# Substitutions in a minibinder against an Rrf2 family regulator

The target was a bacterial Rrf2 family transcriptional regulator.

Target sequence: MRVSAKAEYACRAVLELTRYHDKAEVIHISDIAVRQSIPEKYLVQILLQLQRAGLVRSKRGATGGYSLARAPGEISLGDVIRAMDGALISVESLSGDAEITDQLSGQHVLKDVWMGVQEKLGEIMDGITFEDISRQAQKSLSMYYI

Starting binder sequence: PSRKERIRGMIEEAREIIAEARKTGDFKKAYHEIMGVATDNDLDFADQLADLYMELGPENAMGAYEEALDIKEREL

Predicted complex (target, then binder):
Amino acid sequence: MRVSAKAEYACRAVLELTRYHDKAEVIHISDIAVRQSIPEKYLVQILLQLQRAGLVRSKRGATGGYSLARAPGEISLGDVIRAMDGALISVESLSGDAEITDQLSGQHVLKDVWMGVQEKLGEIMDGITFEDISRQAQKSLSMYYI
Amino acid sequence: PSRKERIRGMIEEAREIIAEARKTGDFKKAYHEIMGVATDNDLDFADQLADLYMELGPENAMGAYEEALDIKEREL
């Protein structure tokens, strides 16, 4: 199991937008890309996917940019990862048509086990919000510079 | 231009970027430039390159990119 680079970059983008949510500011894509070290053209594609998932909004024009579509406490880590990658675990047995014919091999039991693991991971990821992540980032910086 | 022509152009440009990075040592700049080229031409391939960079880091990613480009070229 691994989180894709696309999902990691999406989380960085959402975290950056979280910093400016209370100020009601939109942030230009080039500022997000520089501050979070994300290739800018790739970030365009990521933000489009996030917008389609209802997690960010765009504003057009010379003063345009991006902002969160919901409060940070309403956006979970799981929301962002699913918007980018779908399932947290991609196992062929979860999607395989032939598993119906392999009952004696134990493959249907493994499918059930992996579905259970996927569900538990989703519950963990859905319990972590970008408000939580933002607070931990600020707490870490304060301890470092106190 | 055809899809094959776009992909060949992407491969050639990416190889030039890697060659320049090997001279300058600026692998982070190379990554950002290659990602722009790949995103414009083949987003699934761009996803692969981003994954390789994040897994391997700047020092090792360029060699992996050369291999990925060779494979991509053979598949044309």
């Amino acid at each position: 199991m691994r989180v894709s680079a696309k999902a990691e970059y999406a989380c960085r983008a959402v975290l950056e937008l979280t910093r400016y949510h209370d100020k009601a500011e939109v942030i230009h894509i080039s500022d997000i890309a520089v501050r979070q070290s994300i290739p800018e053209k790739y970030l365009v594609q990521i933000l489009l996917q996030l917008q389609r998932a209802g997690l960010v909004r765009s504003k057009r024009g010379a003063t345009g940019g991006y902002s969160l579509a919901r409060a940070p406490g309403e956006i979970s880590l799981g929301d962002v990862i699913r918007a980018m990658d779908g399932a947290l675990i991609s196992v062929e047995s979860l999607s395989g048509d032939a598993e119906i014919t392999d009952q004696l091999s134990g493959q249907h039991v493994l499918k059930d086990v992996w579905m259970g693991v996927q569900e538990k991971l989703g519950e963990i990821m859905d319990g972590i919000t970008f408000e939580d992540i933002s607070r931990q980032a600020q707490k870490s910086l304060s301890m470092y510079y106190i | 231009p055809s899809r094959k022509e776009r992909i060949r152009g992407m491969i050639e440009e990416a190889r030039e970027i890697i060659a320049e990075a090997r001279k300058t040592g600026d692998f982070k700049k190379a990554y950002h430039e290659i990602m722009g080229v790949a995103t414009d031409n083949d987003l699934d391939f761009a996803d692969q390159l981003a994954d390789l960079y994040m897994e391997l880091g700047p020092e090792n990613a360029m060699g992996a990119y050369e291999e990925a480009l060779d494979i991509k070229e053979r598949e044309l």

All structures and binding outcomes described here came from computational prediction, not from measurement.

## Round 1: H32D + M35I + G36M

In the binder's second helix, His32 lay against target Pro39, Met35 contacted Pro39 and Tyr42, and Gly36 grazed Lys41. Substituting all three was predicted to weaken binding greatly. The variant could not be placed reliably on the target. A new charge, a branched side chain and added bulk may have spoiled the fit around Pro39, but their effects could not be separated.

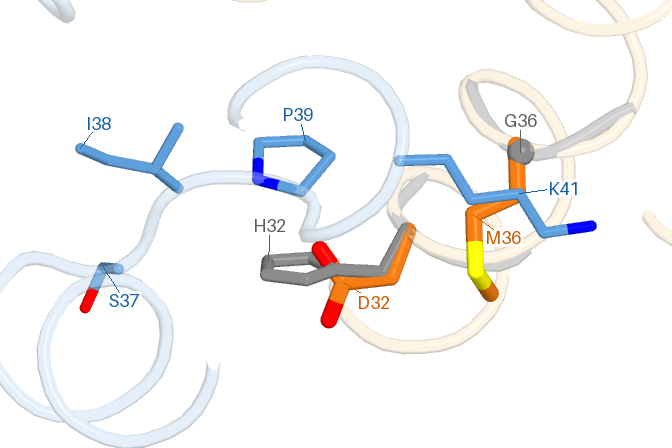
G36M and H32D, overlaid on the template's pose near target Ser37, Ile38, Pro39 and Lys41, with old side chains gray, new ones orange and target residues blue. Only one of the repeated predictions is pictured each time, with dashes for its possible hydrogen bonds; only those that persist from model to model count as bonds in the text.

## Round 2: A46F

Ala46, in the binder's third helix, rested against target Tyr42. With phenylalanine there, predicted affinity was lower. The ring reached both Tyr42 and Lys41, and binder His32 and Gly36 gained contacts, but binder Asp40 lost its packing and salt bridge with Lys41. The extra bulk probably disturbed an already close fit.

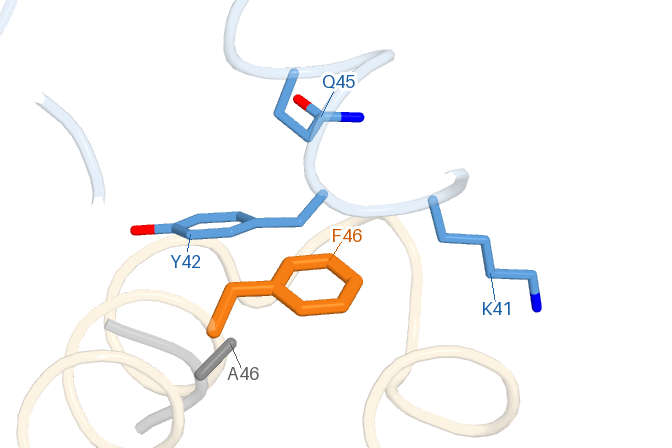
A46F beside target Lys41, Tyr42 and Gln45.

## Round 3: T39A

Thr39, in the binder's second helix, touched target Lys41. The calculation favored alanine, and this variant became the template. Ala39 contacted Tyr42 as well as Lys41, perhaps because a smaller side chain let the helix settle closer.

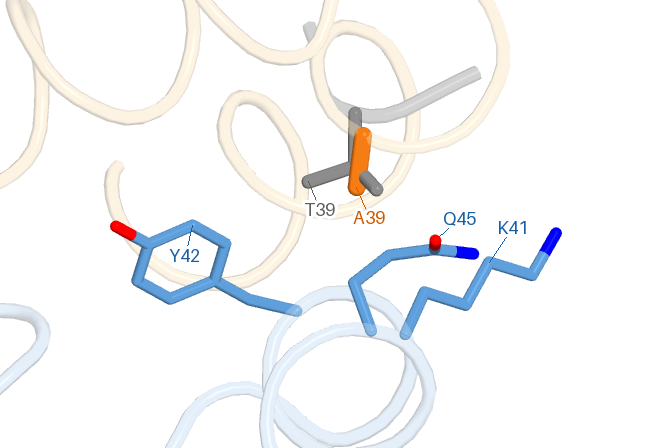
T39A with target Lys41, Tyr42 and Gln45.

## Round 4: D47A

Asp47, in the binder's third helix, lay against target Lys6, formed a salt bridge with it and hydrogen-bonded to Tyr42. The modelled interaction got much weaker with alanine, and no dependable binding arrangement emerged. A methyl group can make neither polar bond, which suggested that the carboxylate anchored the complex.

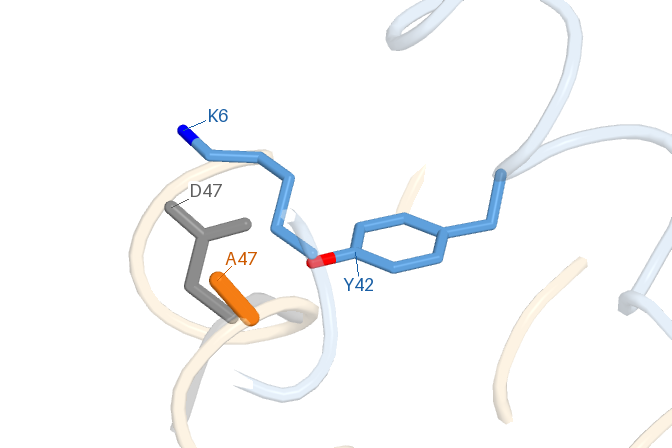
D47A, overlaid on the template's pose, with target Lys6 and Tyr42.

## Round 5: Y31R + G36Q + A50L

Binder Tyr31 hydrogen-bonded to target Tyr9 and leaned on Pro39, Gly36 lightly brushed Lys41, and Ala50 met Tyr42. This combination was strongly disfavored by the calculation, which left the binder's position uncertain. Losing the aromatic ring or crowding either small position could have been responsible.

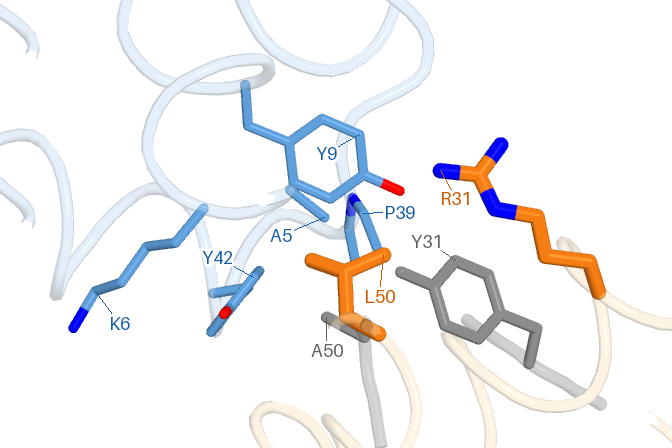
A50L and Y31R with target Ala5, Lys6, Tyr9, Pro39 and Tyr42.

## Round 6: E55P

Glu55, in the binder's third helix, formed a salt bridge with target Arg2 in the template. Predicted binding was far weaker with proline. The binder shifted on the target, and Pro55 made no lasting contact. Proline removes the charge and lacks the backbone amide hydrogen that a helix needs, so distortion may have added to the loss of the salt bridge.

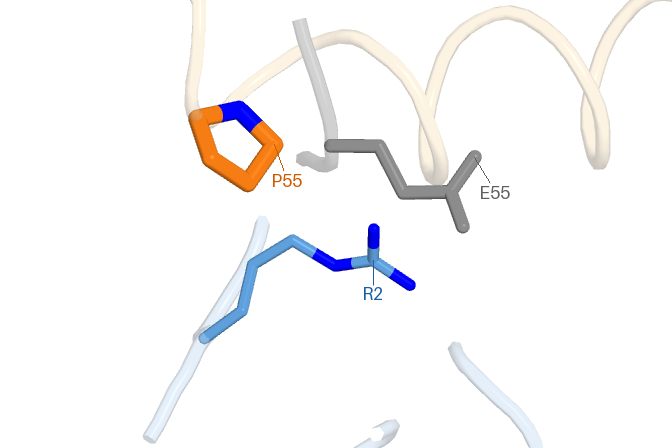
E55P near target Arg2, with the old binder overlaid on the new pose.

## Round 7: A46Q + A50E + E55R

Binder Ala46 and Ala50 both bordered target Tyr42, while Glu55 paired with Arg2. Predicted affinity was much lower for the triple variant, and the model found no convincing complex. Longer polar side chains may have crowded Tyr42, and Arg55 would have brought a positive charge toward Arg2.

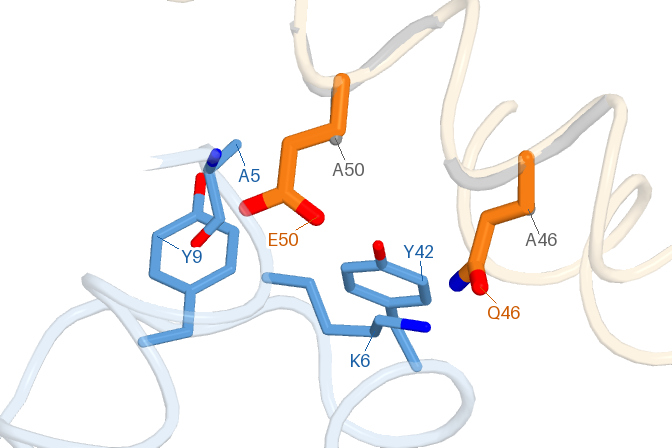
A50E and A46Q, overlaid on the template's pose, with target Ala5, Lys6, Tyr9 and Tyr42.

## Round 8: L43M + A50R + E55Q

Along the binder's third helix, Leu43 contacted target Gln45, Ala50 touched Tyr42, and Glu55 bridged to Arg2. Together, these substitutions were predicted to weaken binding sharply. No trustworthy placement was obtained. Arg50 would have put a bulky cation near target Lys6, and Gln55 could not keep the ion pair, although no substitution could be singled out.

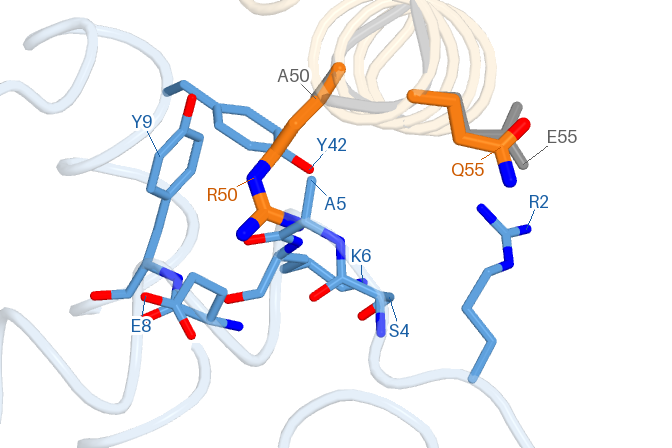
A50R and E55Q, overlaid on the template's pose, with target residues including Arg2, Lys6, Tyr9 and Tyr42.

## Round 9: E16R + A39T + L52E

Binder Glu16, in the first helix, and Leu52, in the third, had no persistent target contacts, whereas Ala39 touched Lys41 and Tyr42. The modelled interaction got stronger, and the variant became the template.

The restored Thr39 contacted only Lys41, and binder Asp47 lost its packing against Lys6 while keeping the salt bridge. Neither Arg16 nor Glu52 engaged the target, so the contacts did not explain the gain. Because round 3 had been reversed, only E16R + L52E now distinguished the template from the start. The pair may have acted through the binder's fold or charge distribution.

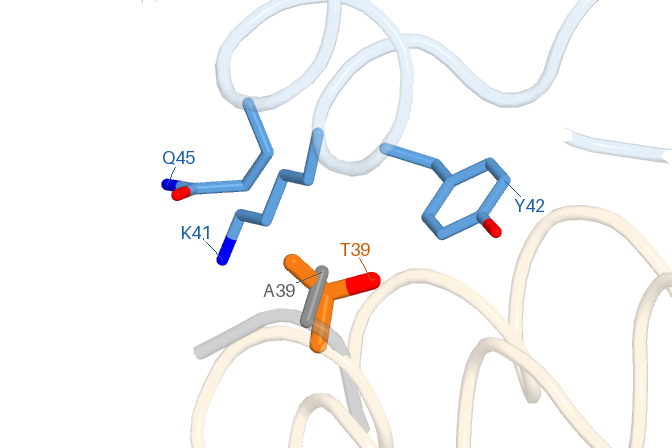
A39T with target Lys41, Tyr42 and Gln45.

## Round 10: D47Y

In the new template, binder Asp47 still bonded to both Lys6 and Tyr42 of the target. Tyrosine was heavily disfavored by the calculation, and the geometry of the complex became uncertain. Although its hydroxyl can form hydrogen bonds, tyrosine is large and neutral, and apparently could not stand in for a compact carboxylate.

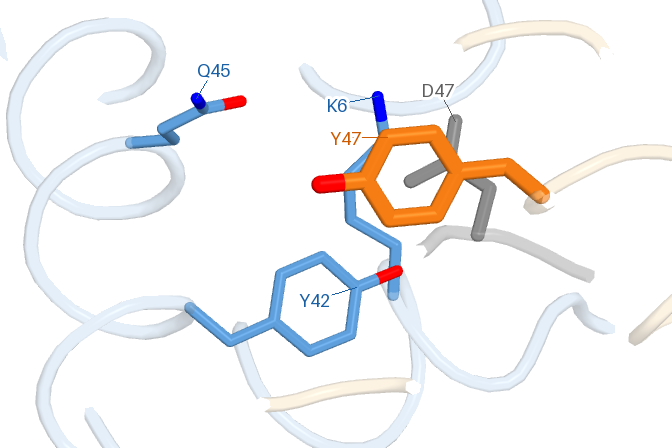
D47Y with target Lys6, Tyr42 and Gln45.

## Round 11: D47L

Leucine next replaced binder Asp47, the polar partner of target Lys6 and Tyr42. Predicted binding was far weaker, again without a credible docked structure. Leucine roughly resembles aspartate in shape but is nonpolar. Taken with alanine and tyrosine, it pointed to a need for charge and hydrogen bonding that size alone could not meet.

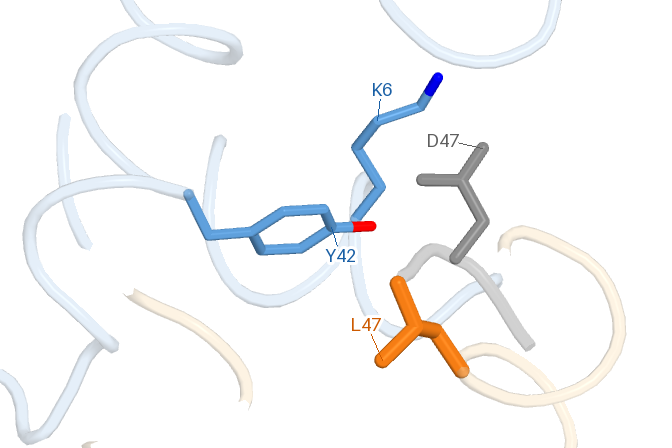
D47L, overlaid on the template's pose, with target Lys6 and Tyr42.

## Round 12: L43I

Binder Leu43 lay against target Tyr42 and Gln45. Its isomer left predicted affinity essentially unchanged, and the template was retained. Ile43 kept both contacts, suggesting that this site accepted either branching pattern.

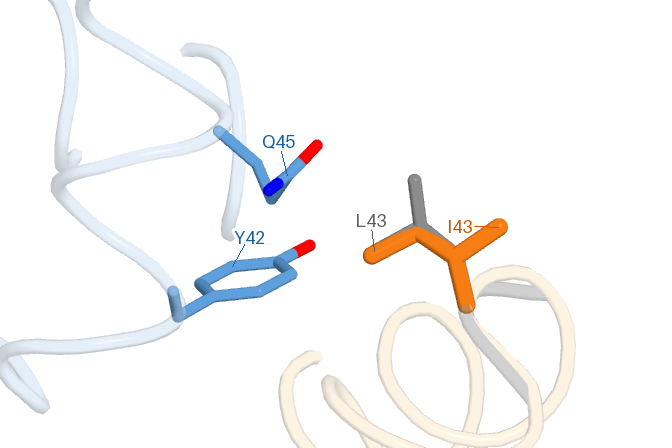
L43I beside target Tyr42 and Gln45.

## Round 13: F27Y

Phe27, in the binder's second helix, had no regular contact with the target. The calculation was about neutral toward tyrosine, which was not carried forward. Tyr27 also stayed clear of the interface, so its hydroxyl presumably had no target partner.

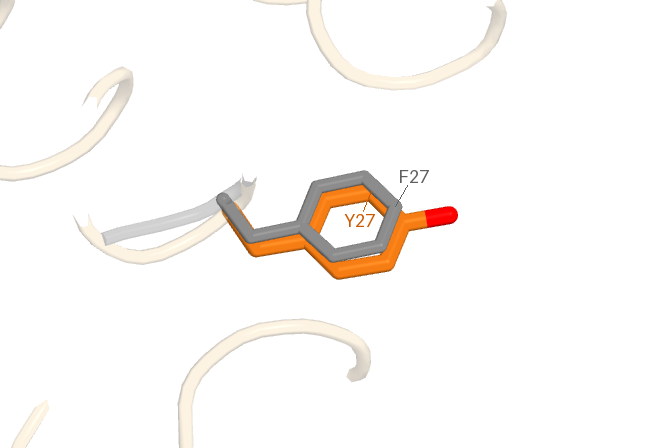
F27Y, with no target residue close enough to be drawn.

## Round 14: D51N

In this template, binder Asp51 formed a salt bridge with target Arg2 and a hydrogen bond to the backbone of Ala5. Predicted binding stayed about the same with asparagine, and the template kept its aspartate. Asn51 preserved the backbone bond but lost the salt bridge. Charge therefore seemed dispensable here, unlike at position 47.

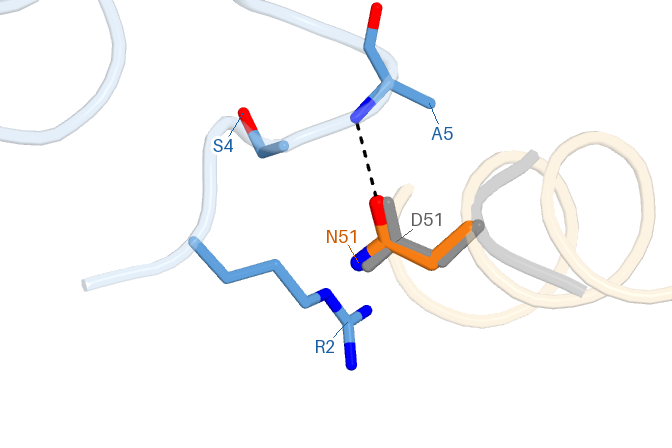
D51N with target Arg2, Ser4 and Ala5.

## Round 15: Y31W + Y53L + M54I

Binder Tyr31 hydrogen-bonded to target Tyr9 and touched Pro39, Tyr53 made no sustained contact, and Met54 lay across Ala5, Glu8 and Tyr9. The modelled interaction got much weaker.

Trp31 kept Pro39 but lost the hydrogen bond, and Ile54 kept Ala5 and Tyr9 but no longer reached Glu8. Leu53 only skimmed Tyr9, and binder Asp47 regained its packing against Lys6. The missing hydroxyl and the shorter side chain at 54 were plausible causes, but neither was tested alone.

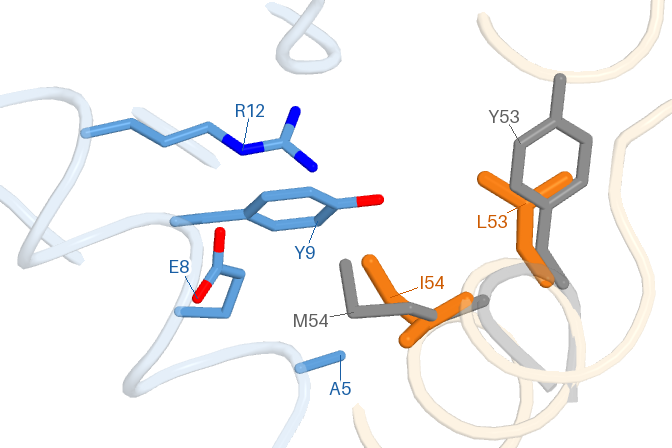
M54I and Y53L with target Ala5, Glu8, Tyr9 and Arg12.

## Round 16: A46V

Valine replaced binder Ala46, which sat against target Tyr42. The substitution was predicted to weaken binding. Val46 still touched Tyr42, but binder Leu43 no longer did. As with phenylalanine, a larger residue here appeared to disrupt a neighbor's contact.

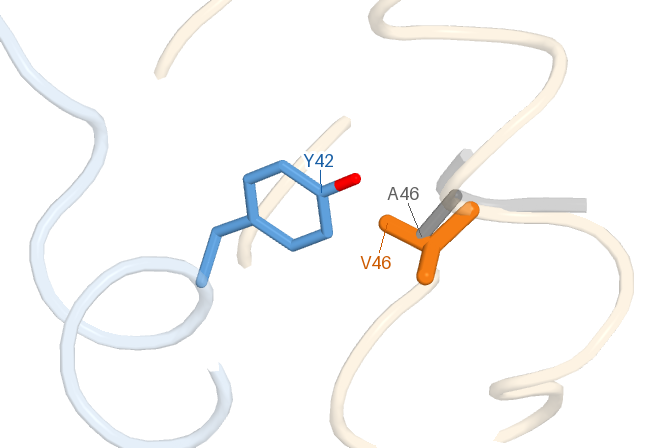
A46V beside target Tyr42.

## Round 17: L43I + A46Y + A50V

Binder Leu43, Ala46 and Ala50 all contacted target Tyr42, and Leu43 also met Gln45. Predicted affinity was far lower when all three were replaced, and the binder had no well-defined placement. Since L43I alone had been neutral, crowding at positions 46 and 50 was the likelier cause.

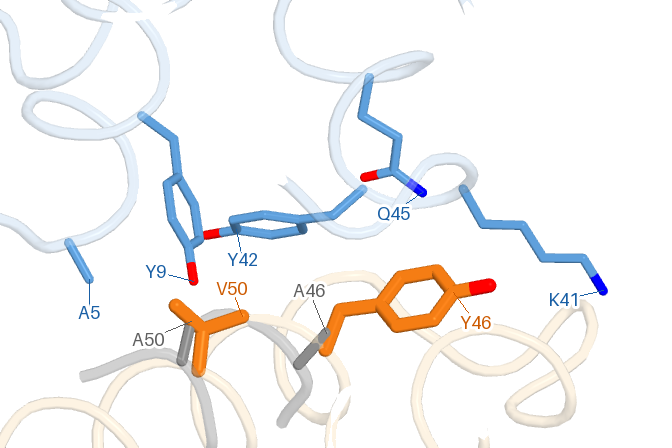
A50V and A46Y with target Ala5, Tyr9, Lys41, Tyr42 and Gln45.

## The final design

The best design was the template from round 9, which differed from the start by E16R + L52E. Its predicted binding was stronger than that of the starting binder, and its interface was modelled with confidence.

Final binder sequence: PSRKERIRGMIEEARRIIAEARKTGDFKKAYHEIMGVATDNDLDFADQLADEYMELGPENAMGAYEEALDIKEREL

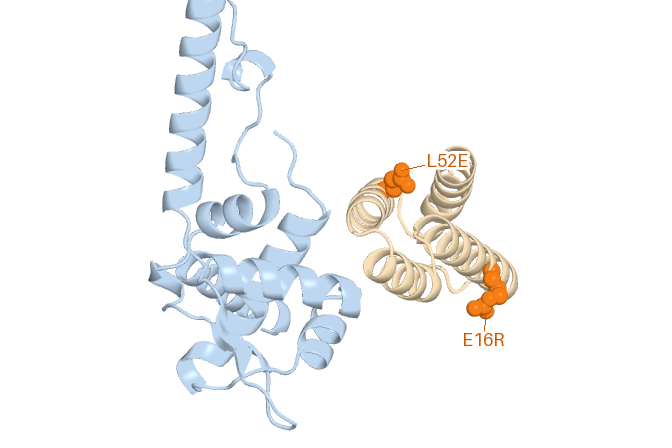
The final complex, with the target pale blue, the binder pale orange and side chains that differ from the start as orange spheres.

## What this target wants from a binder

The predictions favored a close fit of the binder's second and third helices around target Tyr42. The clearest preference was for binder Asp47, whose carboxylate linked Lys6 and Tyr42. Beside it, alanine suited position 46, and leucine or isoleucine suited 43. Position 50 probably needed to stay small too, although it was only enlarged alongside other substitutions.

Around this center, binder Tyr31, His32 and Met35 covered target Pro39, with Tyr31 also hydrogen-bonding to Tyr9, and the long, flexible Met54 spanned Ala5, Glu8 and Tyr9. Evidence for keeping these four came only from combined substitutions. Target Lys41 was met by the acidic binder Asp40 and by a small residue, alanine or threonine, at 39. Either aspartate or asparagine at 51 supplied the hydrogen bond to the target's Ala5 backbone.

The calculations argued against removing the carboxylate at 47, adding bulk beside target Tyr42 and putting proline at 55 in the third helix. They favored preserving the existing interface, together with the paired Arg16 and Glu52 outside it.